# Mutating a nanobody against a Thalassovita HdeA/HdeB family protein

The target is an HdeA/HdeB family protein from Thalassovita: MIRALTRALTIAALVTAAPALAETAQERQQRCGIQTGIVQQAVTLRAGRKSQKGATRRILRSDAIAGTKYERNVDILVQWVYGLPQDQLTDDTVTTFEAACNDYKQ

The starting nanobody, numbered sequentially rather than by an antibody scheme: QVQLQESGGGLVQAGGSLRLSCAASGRTMLLFTFGWFRQAPGKEREFVATIIYNAGKPYYTDSVKGRFTISRDNAKNTVYLQMNSLKPDDTAVYYCAASHVFDLPEVDPSDFHYWGQGTQVTVSS

Modelled complex:
Amino acid sequence: MIRALTRALTIAALVTAAPALAETAQERQQRCGIQTGIVQQAVTLRAGRKSQKGATRRILRSDAIAGTKYERNVDILVQWVYGLPQDQLTDDTVTTFEAACNDYKQ
Amino acid sequence: QVQLQESGGGLVQAGGSLRLSCAASGRTMLLFTFGWFRQAPGKEREFVATIIYNAGKPYYTDSVKGRFTISRDNAKNTVYLQMNSLKPDDTAVYYCAASHVFDLPEVDPSDFHYWGQGTQVTVSS
């Protein structure tokens, strides 16, 4: 009798794992907005001839990023901007990034 | 979406060299990070190298630093892995992988959403 109740609890524990993983549309829009802000700042700083390392440091210090979970976003996104061909250092590239980010599910 | 095709694997003696290619096709290659992973028999798939497609800054697992070089050719939409000073421990199936930069892929295979079929590299002693 007691051993059967233990098996039932094990089965119930397997059923509940899934819902916590999905990003909502509103969470995606918020994340993509912050990431696009990082990209925009990096484009501006590169156009102003700041080094990649200097741009990374400045963006990490900004009010929007400092102390937030988005600090880990900065290195990859600044690297991406600083690797763009010069003719792609444009507002169209920033809007393309934002559109692709918001349209991508998973 | 992106489709990936590896080539250039084969049999080589220890100390030799191989160059792997990953041909990428699809839209907006600009927004992708690419990586090379490998899987030896009986082992899990492990990180080898990554590059943000247009950034050119590579990252490597420690065991390949100084021997392997990841690079790109934008005109051919191709990512390369140049493998020098090959060792028997480098024997594995090598996989090309890609994910969008905004997914912030690092070095875990689960960070990458698009995979090629793999190419076998065998290093004899």

All structures and effects on binding described here are computed, not measured.

## Round 1: I52E

Ile52, in the binder's CDR2, rests against the target's Ile76, Gln79 and Trp80. If I52E is tested, it is predicted to come out far behind the starting design. The mutant cannot be placed reliably on the target. A likely reason is that glutamate must shed water to enter this largely nonpolar patch and finds no opposite charge there.

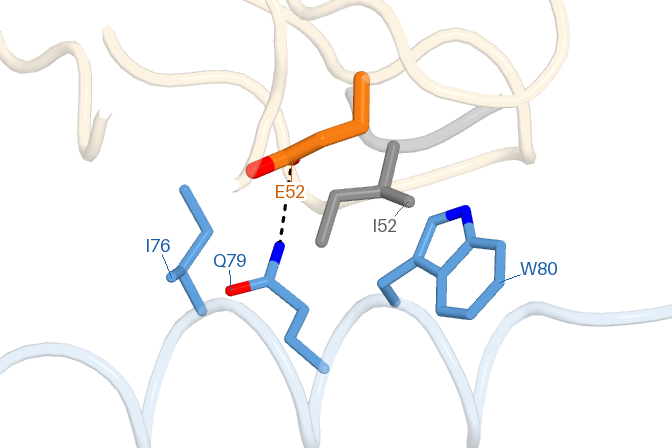
I52E beside target Ile76, Gln79 and Trp80, with the old side chain gray, the new one orange and target residues blue. In every panel, a dashed line is a polar contact in that particular model; the discussion ignores those that don't recur across predictions.

## Round 2: A55R and D103L

The binder's Ala55 grazes target Gln79 and Gly83, while its Asp103, in CDR3, lies against target Tyr104. The computed call for the pair is that binding is down. Arg55 only skims Gly83, Leu103 keeps the tyrosine contact, and binder Tyr53 reaches target Pro85. These contacts do not explain the loss, and either mutation could be responsible.

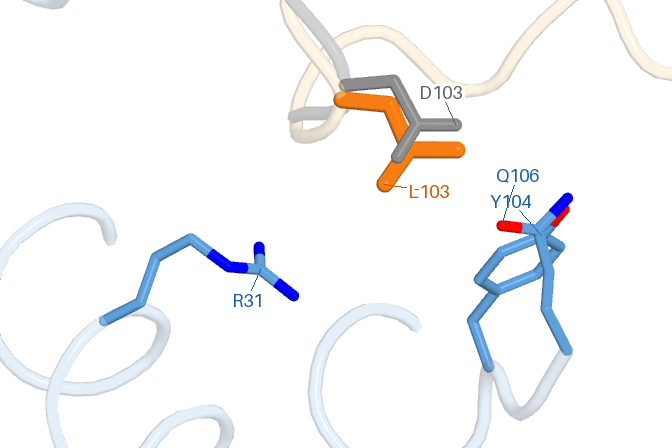
D103L with target Arg31, Tyr104 and Gln106.

## Round 3: L30F

Leu30, in the binder's CDR1, makes a backbone hydrogen bond to target Trp80 and touches Trp80, Leu84 and Gln88. If L30F is introduced, the predicted verdict for binding is improvement. Phe30 keeps the hydrogen bond and the Trp80 contact but trades Leu84 and Gln88 for Thr96, while binder Leu104 slips off target Ile76. The broad ring probably fits beside the tryptophan better than a branched chain does. L30F is carried forward.

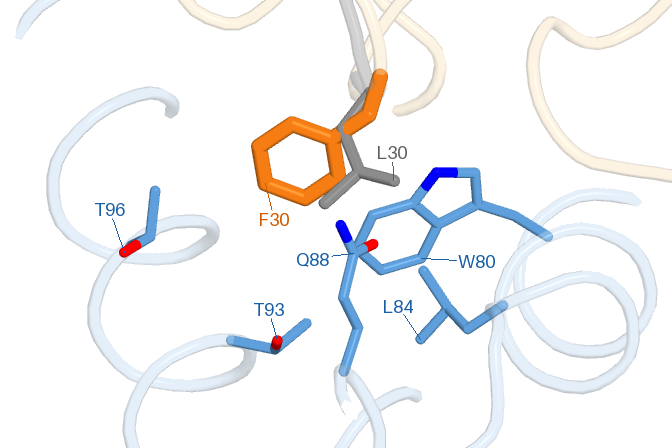
L30F with target Trp80, Leu84, Gln88, Thr93 and Thr96.

## Round 4: V101T and Y114T

In the binder's CDR3, Val101 sits against target Trp80, and Tyr114 brushes target Tyr104. With V101T and Y114T, the binder appears in the model to bind far less tightly than the best design so far. No dependable complex emerges. Threonine has valine's shape but brings a hydroxyl to a nonpolar contact, which may be costly, although the loss of Tyr114 could also matter.

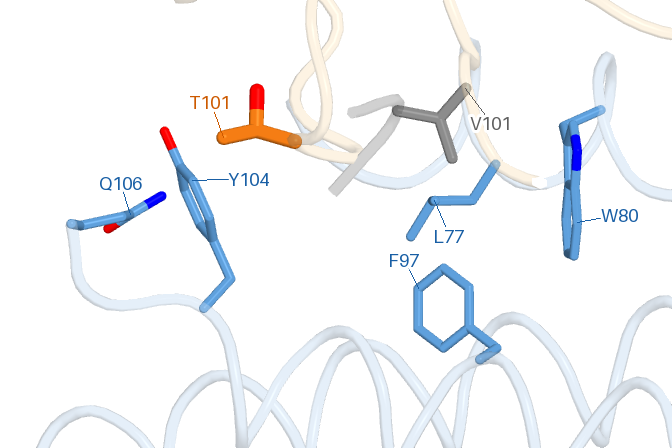
V101T, laid onto the earlier design's pose, with target Leu77, Trp80, Phe97, Tyr104 and Gln106.

## Round 5: L31V

The binder's Leu31 contacts two target aromatics, Trp80 and Phe97. In mutant L31V, predicted binding is sharply diminished. Val31 loses both rings and touches target Ala100 instead, and binder Leu104 picks up target Arg72. Valine is still hydrophobic, so the position seems to depend on leucine's particular reach and shape.

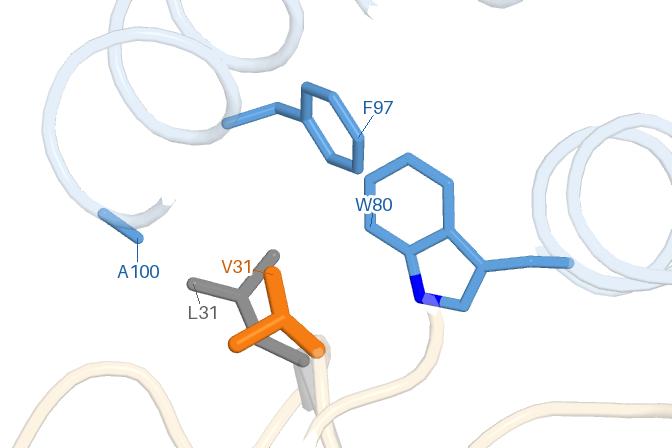
L31V with target Trp80, Phe97 and Ala100.

## Round 6: L31S and V101D

Binder residues Leu31 and Val101 both lean on target Trp80, and Leu31 also meets Phe97. For L31S with V101D, the computed call is much worse. The model settles on no trustworthy arrangement. A small polar group and a charge are both plausible misfits on this aromatic surface, but their effects cannot be separated.

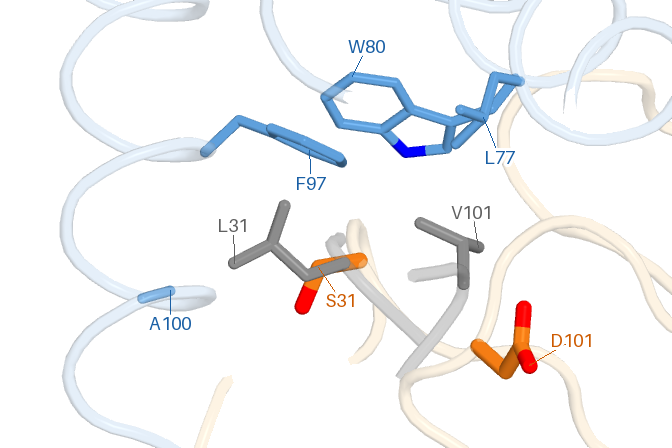
L31S and V101D, laid onto the earlier design's pose, with target Leu77, Trp80, Phe97 and Ala100.

## Round 7: F30L and H113A

The binder's Phe30 contacts target Trp80 and Thr96, and its His113 both touches and hydrogen-bonds to target Tyr104. If F30L and H113A are tested together, they are expected to fall far behind the best design so far. Leu30 keeps its interactions with Trp80 but exchanges Thr96 for Leu84, and Ala113 scarcely reaches the tyrosine. Undoing round 3 presumably explains part of the drop, and losing the histidine's hydrogen bond may add to it.

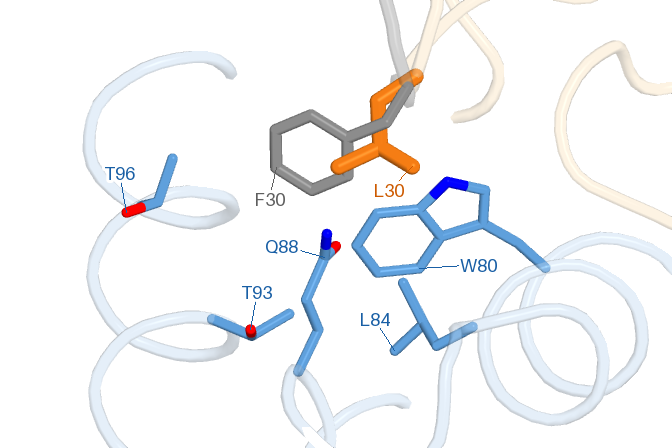
F30L with target Trp80, Leu84, Gln88, Thr93 and Thr96.

## Round 8: V101R

Here the binder's Val101, which adjoins target Trp80, changes alone. The prediction for V101R is that binding is steeply down. The mutant has no well-defined position on the target. Arginine is long and charged, and probably cannot be accommodated where a compact hydrocarbon side chain sits.

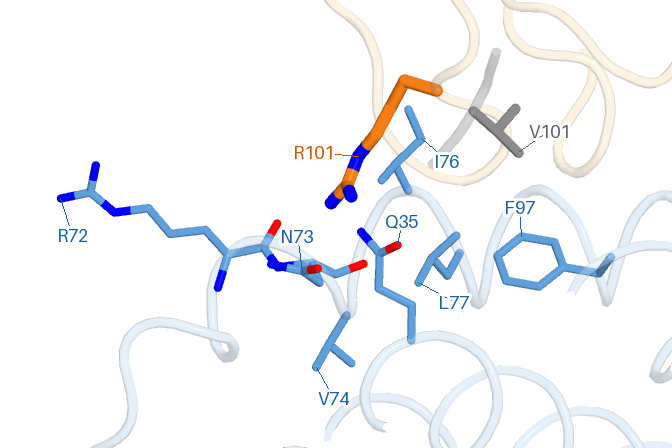
V101R, laid onto the earlier design's pose, with target Gln35, Arg72, Asn73, Val74, Ile76, Leu77 and Phe97.

## Round 9: N54T and F102D

The binder's Asn54 lightly touches target Gly83 and Pro85. Its Phe102 nestles among target Phe97, Ala100, Cys101 and Tyr104, with a backbone hydrogen bond to Gln35. If N54T and F102D are introduced, the modelled verdict is severe impairment. No credible complex forms. Replacing a well-surrounded ring with a carboxylate is the likelier cause, though the pairing leaves that unproven.

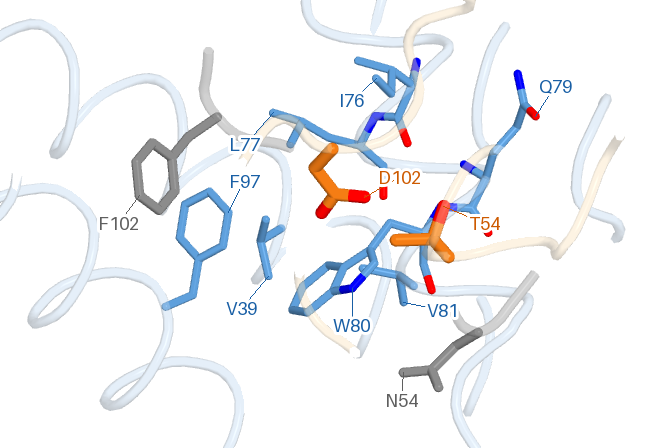
F102D and N54T, laid onto the earlier design's pose, with target Val39, Ile76, Leu77, Gln79, Trp80, Val81 and Phe97.

## Round 10: F102Y

This mutation adds a hydroxyl to the binder's Phe102, whose ring lies among target Phe97, Ala100, Cys101 and Tyr104. With F102Y, the binder is predicted to bind less tightly. Yet Tyr102 retains every contact and adds a hydrogen bond to the backbone of target Ala100. The contacts alone do not account for this; perhaps the new bond fails to repay the cost of burying the hydroxyl.

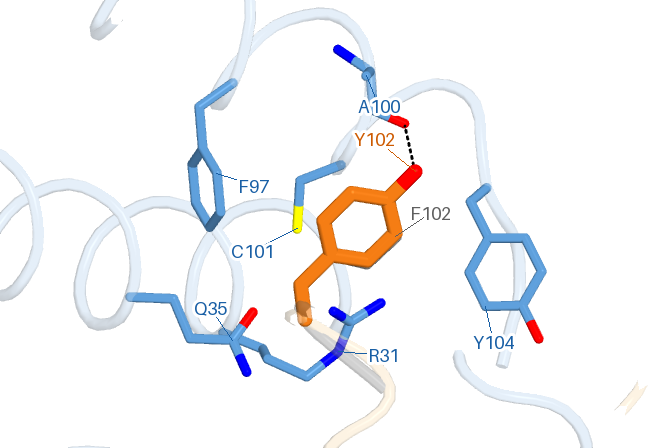
F102Y with target Arg31, Gln35, Phe97, Ala100, Cys101 and Tyr104.

## Round 11: H113M

The binder's His113 lies against target Tyr104 and hydrogen-bonds to it. In mutant H113M, computed binding is diminished. Met113 still touches the tyrosine but loses the bond, while binder Leu104 gains target Arg72. Together with round 7, this suggests that the site rewards a polar partner as well as surface contact.

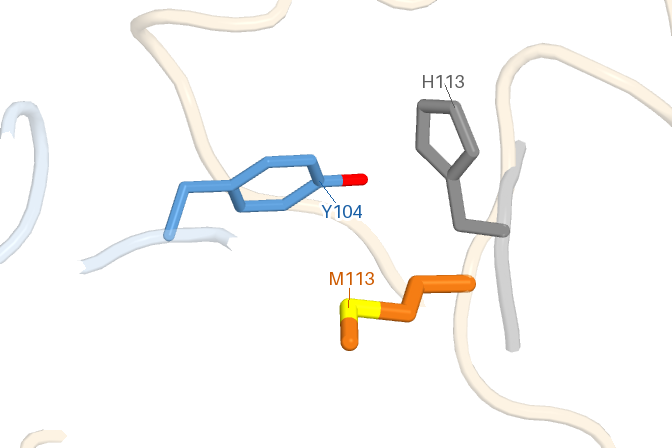
H113M with target Tyr104.

## Round 12: Y53T and L104M

The binder's Tyr53 has no consistent contact with the target, and its Leu104 touches target Asn73. For Y53T with L104M, the predicted call is better. Thr53 settles against target Trp80 and Gly83, while Met104 spans Asn73, Ile76 and Leu77. The smaller threonine may tuck closer to the helix, and the flexible methionine may follow its surface more easily. Neither mutation can be credited alone, and both join Phe30 in the best design so far.

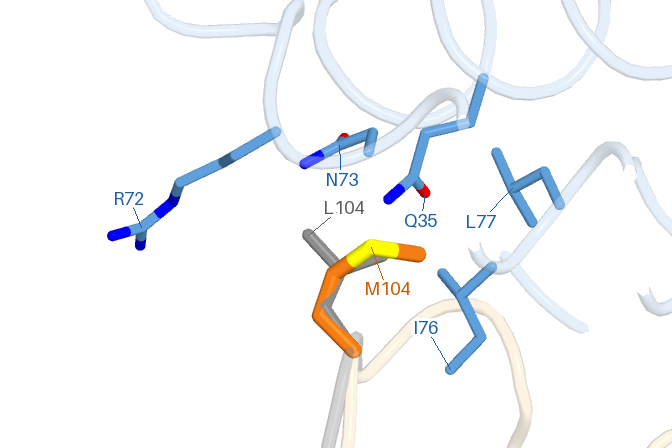
L104M with target Gln35, Arg72, Asn73, Ile76 and Leu77.

## Round 13: M104K

The binder's Met104 now covers target Asn73, Ile76 and Leu77. If M104K is tested, it should, by prediction, trail the best design so far by a wide margin. Lys104 keeps Ile76 but otherwise moves to target Arg72. In CDR2, Asn54 gains target Leu84, but Ile52 and Thr53 lose contacts and Tyr59 loses its hydrogen bond to target Gln79. Lysine's charge probably suits neither the nonpolar surface nor the nearby arginine.

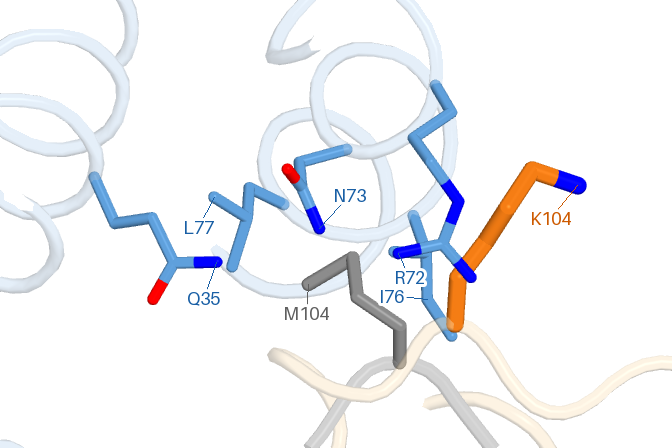
M104K with target Gln35, Arg72, Asn73, Ile76 and Leu77.

## Round 14: A55V and V101A

The binder's Ala55 just reaches target Gly83, and its Val101 now touches target Leu77, Trp80 and Phe97. The modelled call for A55V with V101A is that binding is far down. The position of the mutant on the target becomes uncertain. Alanine may leave a gap among those hydrophobic residues, though a contribution from Val55 cannot be excluded.

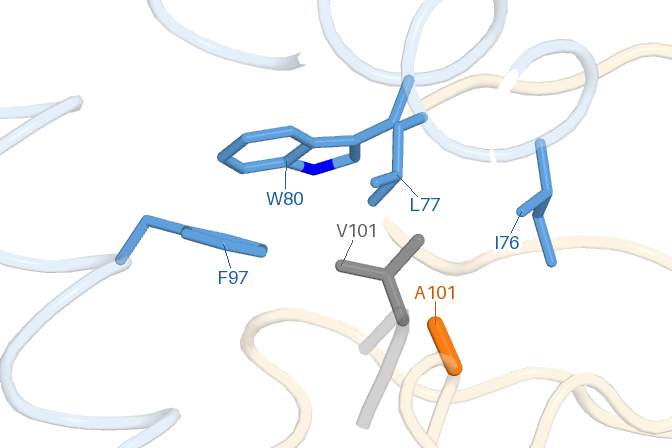
V101A with target Ile76, Leu77, Trp80 and Phe97.

## Round 15: F30D and V101I

Binder Phe30 engages target Trp80 and Thr96, and binder Val101 engages Leu77, Trp80 and Phe97. If F30D and V101I are introduced, the computed verdict is heavy impairment. Asp30 loses the backbone hydrogen bond and only grazes Trp80. Ile101 leaves both aromatics, touching Ile76 and Leu77 and bonding through its backbone to Asn73. The binder gains hydrogen bonds from Asp103 to target Tyr104 and from the Met104 backbone to target Arg72, but loses Tyr59's bond to Gln79. Retreat from Trp80 at both mutated positions probably outweighs the gains.

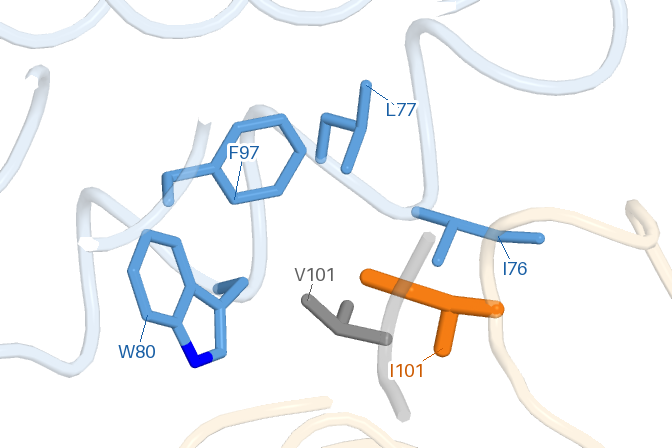
V101I with target Ile76, Leu77, Trp80 and Phe97.

## Round 16: I52W and T53W

The binder's Ile52 meets target Ile76, Gln79 and Trp80, and its Thr53 meets Trp80 and Gly83. With I52W and T53W, the binder appears, in the computed complex, to hold the target less tightly. Trp52 keeps Ile76 and Trp80 but loses Gln79, Trp53 finds no lasting partner, and binder Pro105 leaves Ile76. Like the original tyrosine, a large ring at position 53 seems unable to settle against the helix, although Trp52 may share the blame.

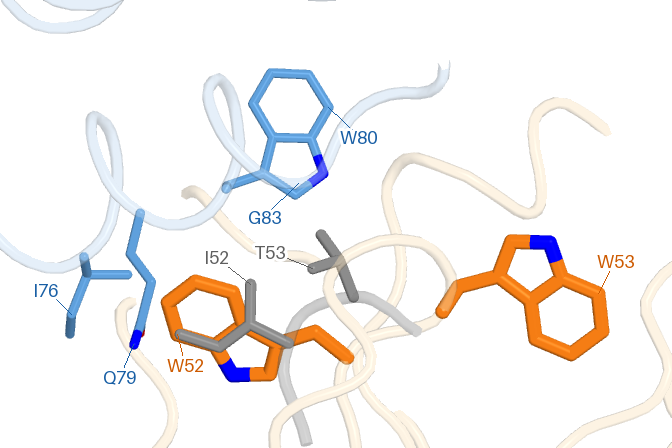
I52W and T53W with target Ile76, Gln79, Trp80 and Gly83.

## Round 17: F102A and Y114I

Binder Phe102 occupies the pocket formed by target Phe97, Ala100, Cys101 and Tyr104, which binder Tyr114 only skirts. In the mutant with F102A and Y114I, expected binding is greatly diminished. Ala102 retains only Phe97 and Cys101, losing the backbone bond to Gln35, and Ile114 makes no stable contact. The binder shifts: its Leu31 leaves Phe97, its Asp103 loses a hydrogen bond to target Gln106, and its Phe30 moves from Thr96 to Leu84 and Gln88. This suggests that the ring at position 102 anchors the binder, though position 114 changes too.

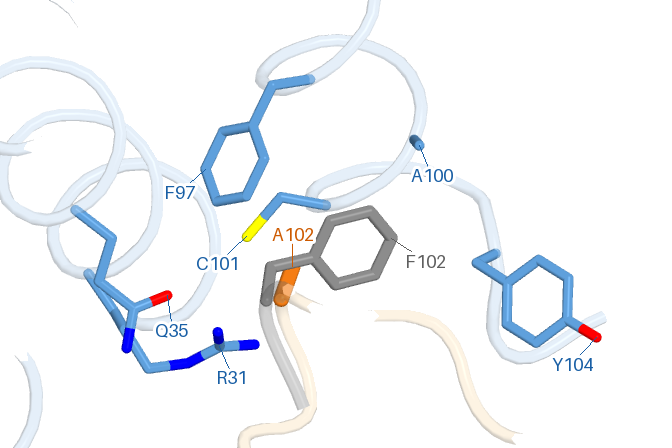
F102A with target Arg31, Gln35, Phe97, Ala100, Cys101 and Tyr104.

## Round 18: L31Y and P105N

The binder's Leu31 bridges target Trp80 and Phe97, and its Pro105 rests on target Ile76. For L31Y with P105N, the predicted call is much worse. Tyr31 keeps both aromatics and adds Ala100, whereas Asn105 makes only glancing contact with Arg72 and Ile76. Binder Phe30 swaps Thr96 for Leu84, and Asp103 gains a hydrogen bond to target Tyr104. The bulkier tyrosine may displace its neighbor, or removing proline may loosen CDR3.

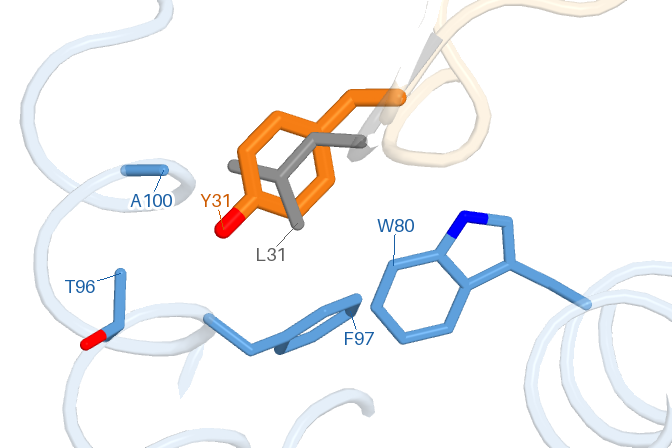
L31Y with target Trp80, Thr96, Phe97 and Ala100.

## Round 19: F30L and F102Y

Binder Phe30 lies against target Trp80 and Thr96, and binder Phe102 against Phe97, Ala100, Cys101 and Tyr104. If F30L and F102Y are tested together, they are predicted to land far behind the best design so far. No reliable complex results. Rounds 3 and 10 each favor phenylalanine at one of these positions, so two penalties probably combine here.

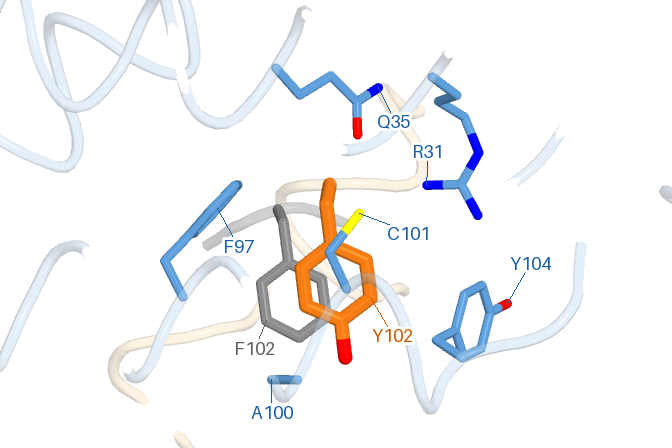
F102Y with target Arg31, Gln35, Phe97, Ala100, Cys101 and Tyr104.

## The final design and what the target favors

The best design overall comes from round 12 and carries L30F, Y53T and L104M. It is predicted to bind far better than the starting nanobody, with a confidently modelled interface.

Its sequence is: QVQLQESGGGLVQAGGSLRLSCAASGRTMFLFTFGWFRQAPGKEREFVATIITNAGKPYYTDSVKGRFTISRDNAKNTVYLQMNSLKPDDTAVYYCAASHVFDMPEVDPSDFHYWGQGTQVTVSS

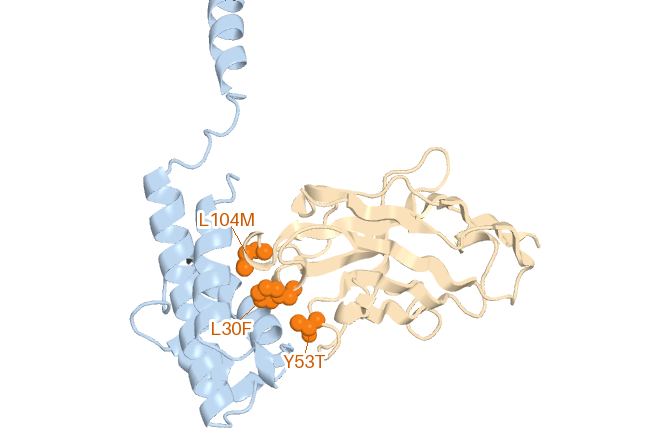
The final complex, with the target pale blue, the binder pale orange and side chains that differ from the start shown as orange spheres.

The predictions favor closely fitted nonpolar side chains around the target's Trp80 and Phe97. On the binder, that means phenylalanine at 30, leucine at 31, isoleucine at 52 and valine at 101, with phenylalanine at 102 in the pocket beside target Tyr104. Threonine at 53 and methionine at 104 are favored as a pair, covering the helix from target Asn73 to Gly83 along with binder Pro105.

Around this core, the preferred design keeps hydrogen bonds from binder Tyr59 to target Gln79, His113 to Tyr104 and Asp103 to Gln106, plus backbone bonds from Phe30 to Trp80 and Phe102 to Gln35.

The predictions disfavor charge in the nonpolar core, most clearly at binder positions 52, 101 and 104. They also argue against shortening Leu31, adding a hydroxyl to Phe102 and, less directly, placing a large ring at 53. Even conservative mutations can fare poorly on this surface, and an extra hydrogen bond is no guarantee of tighter predicted binding.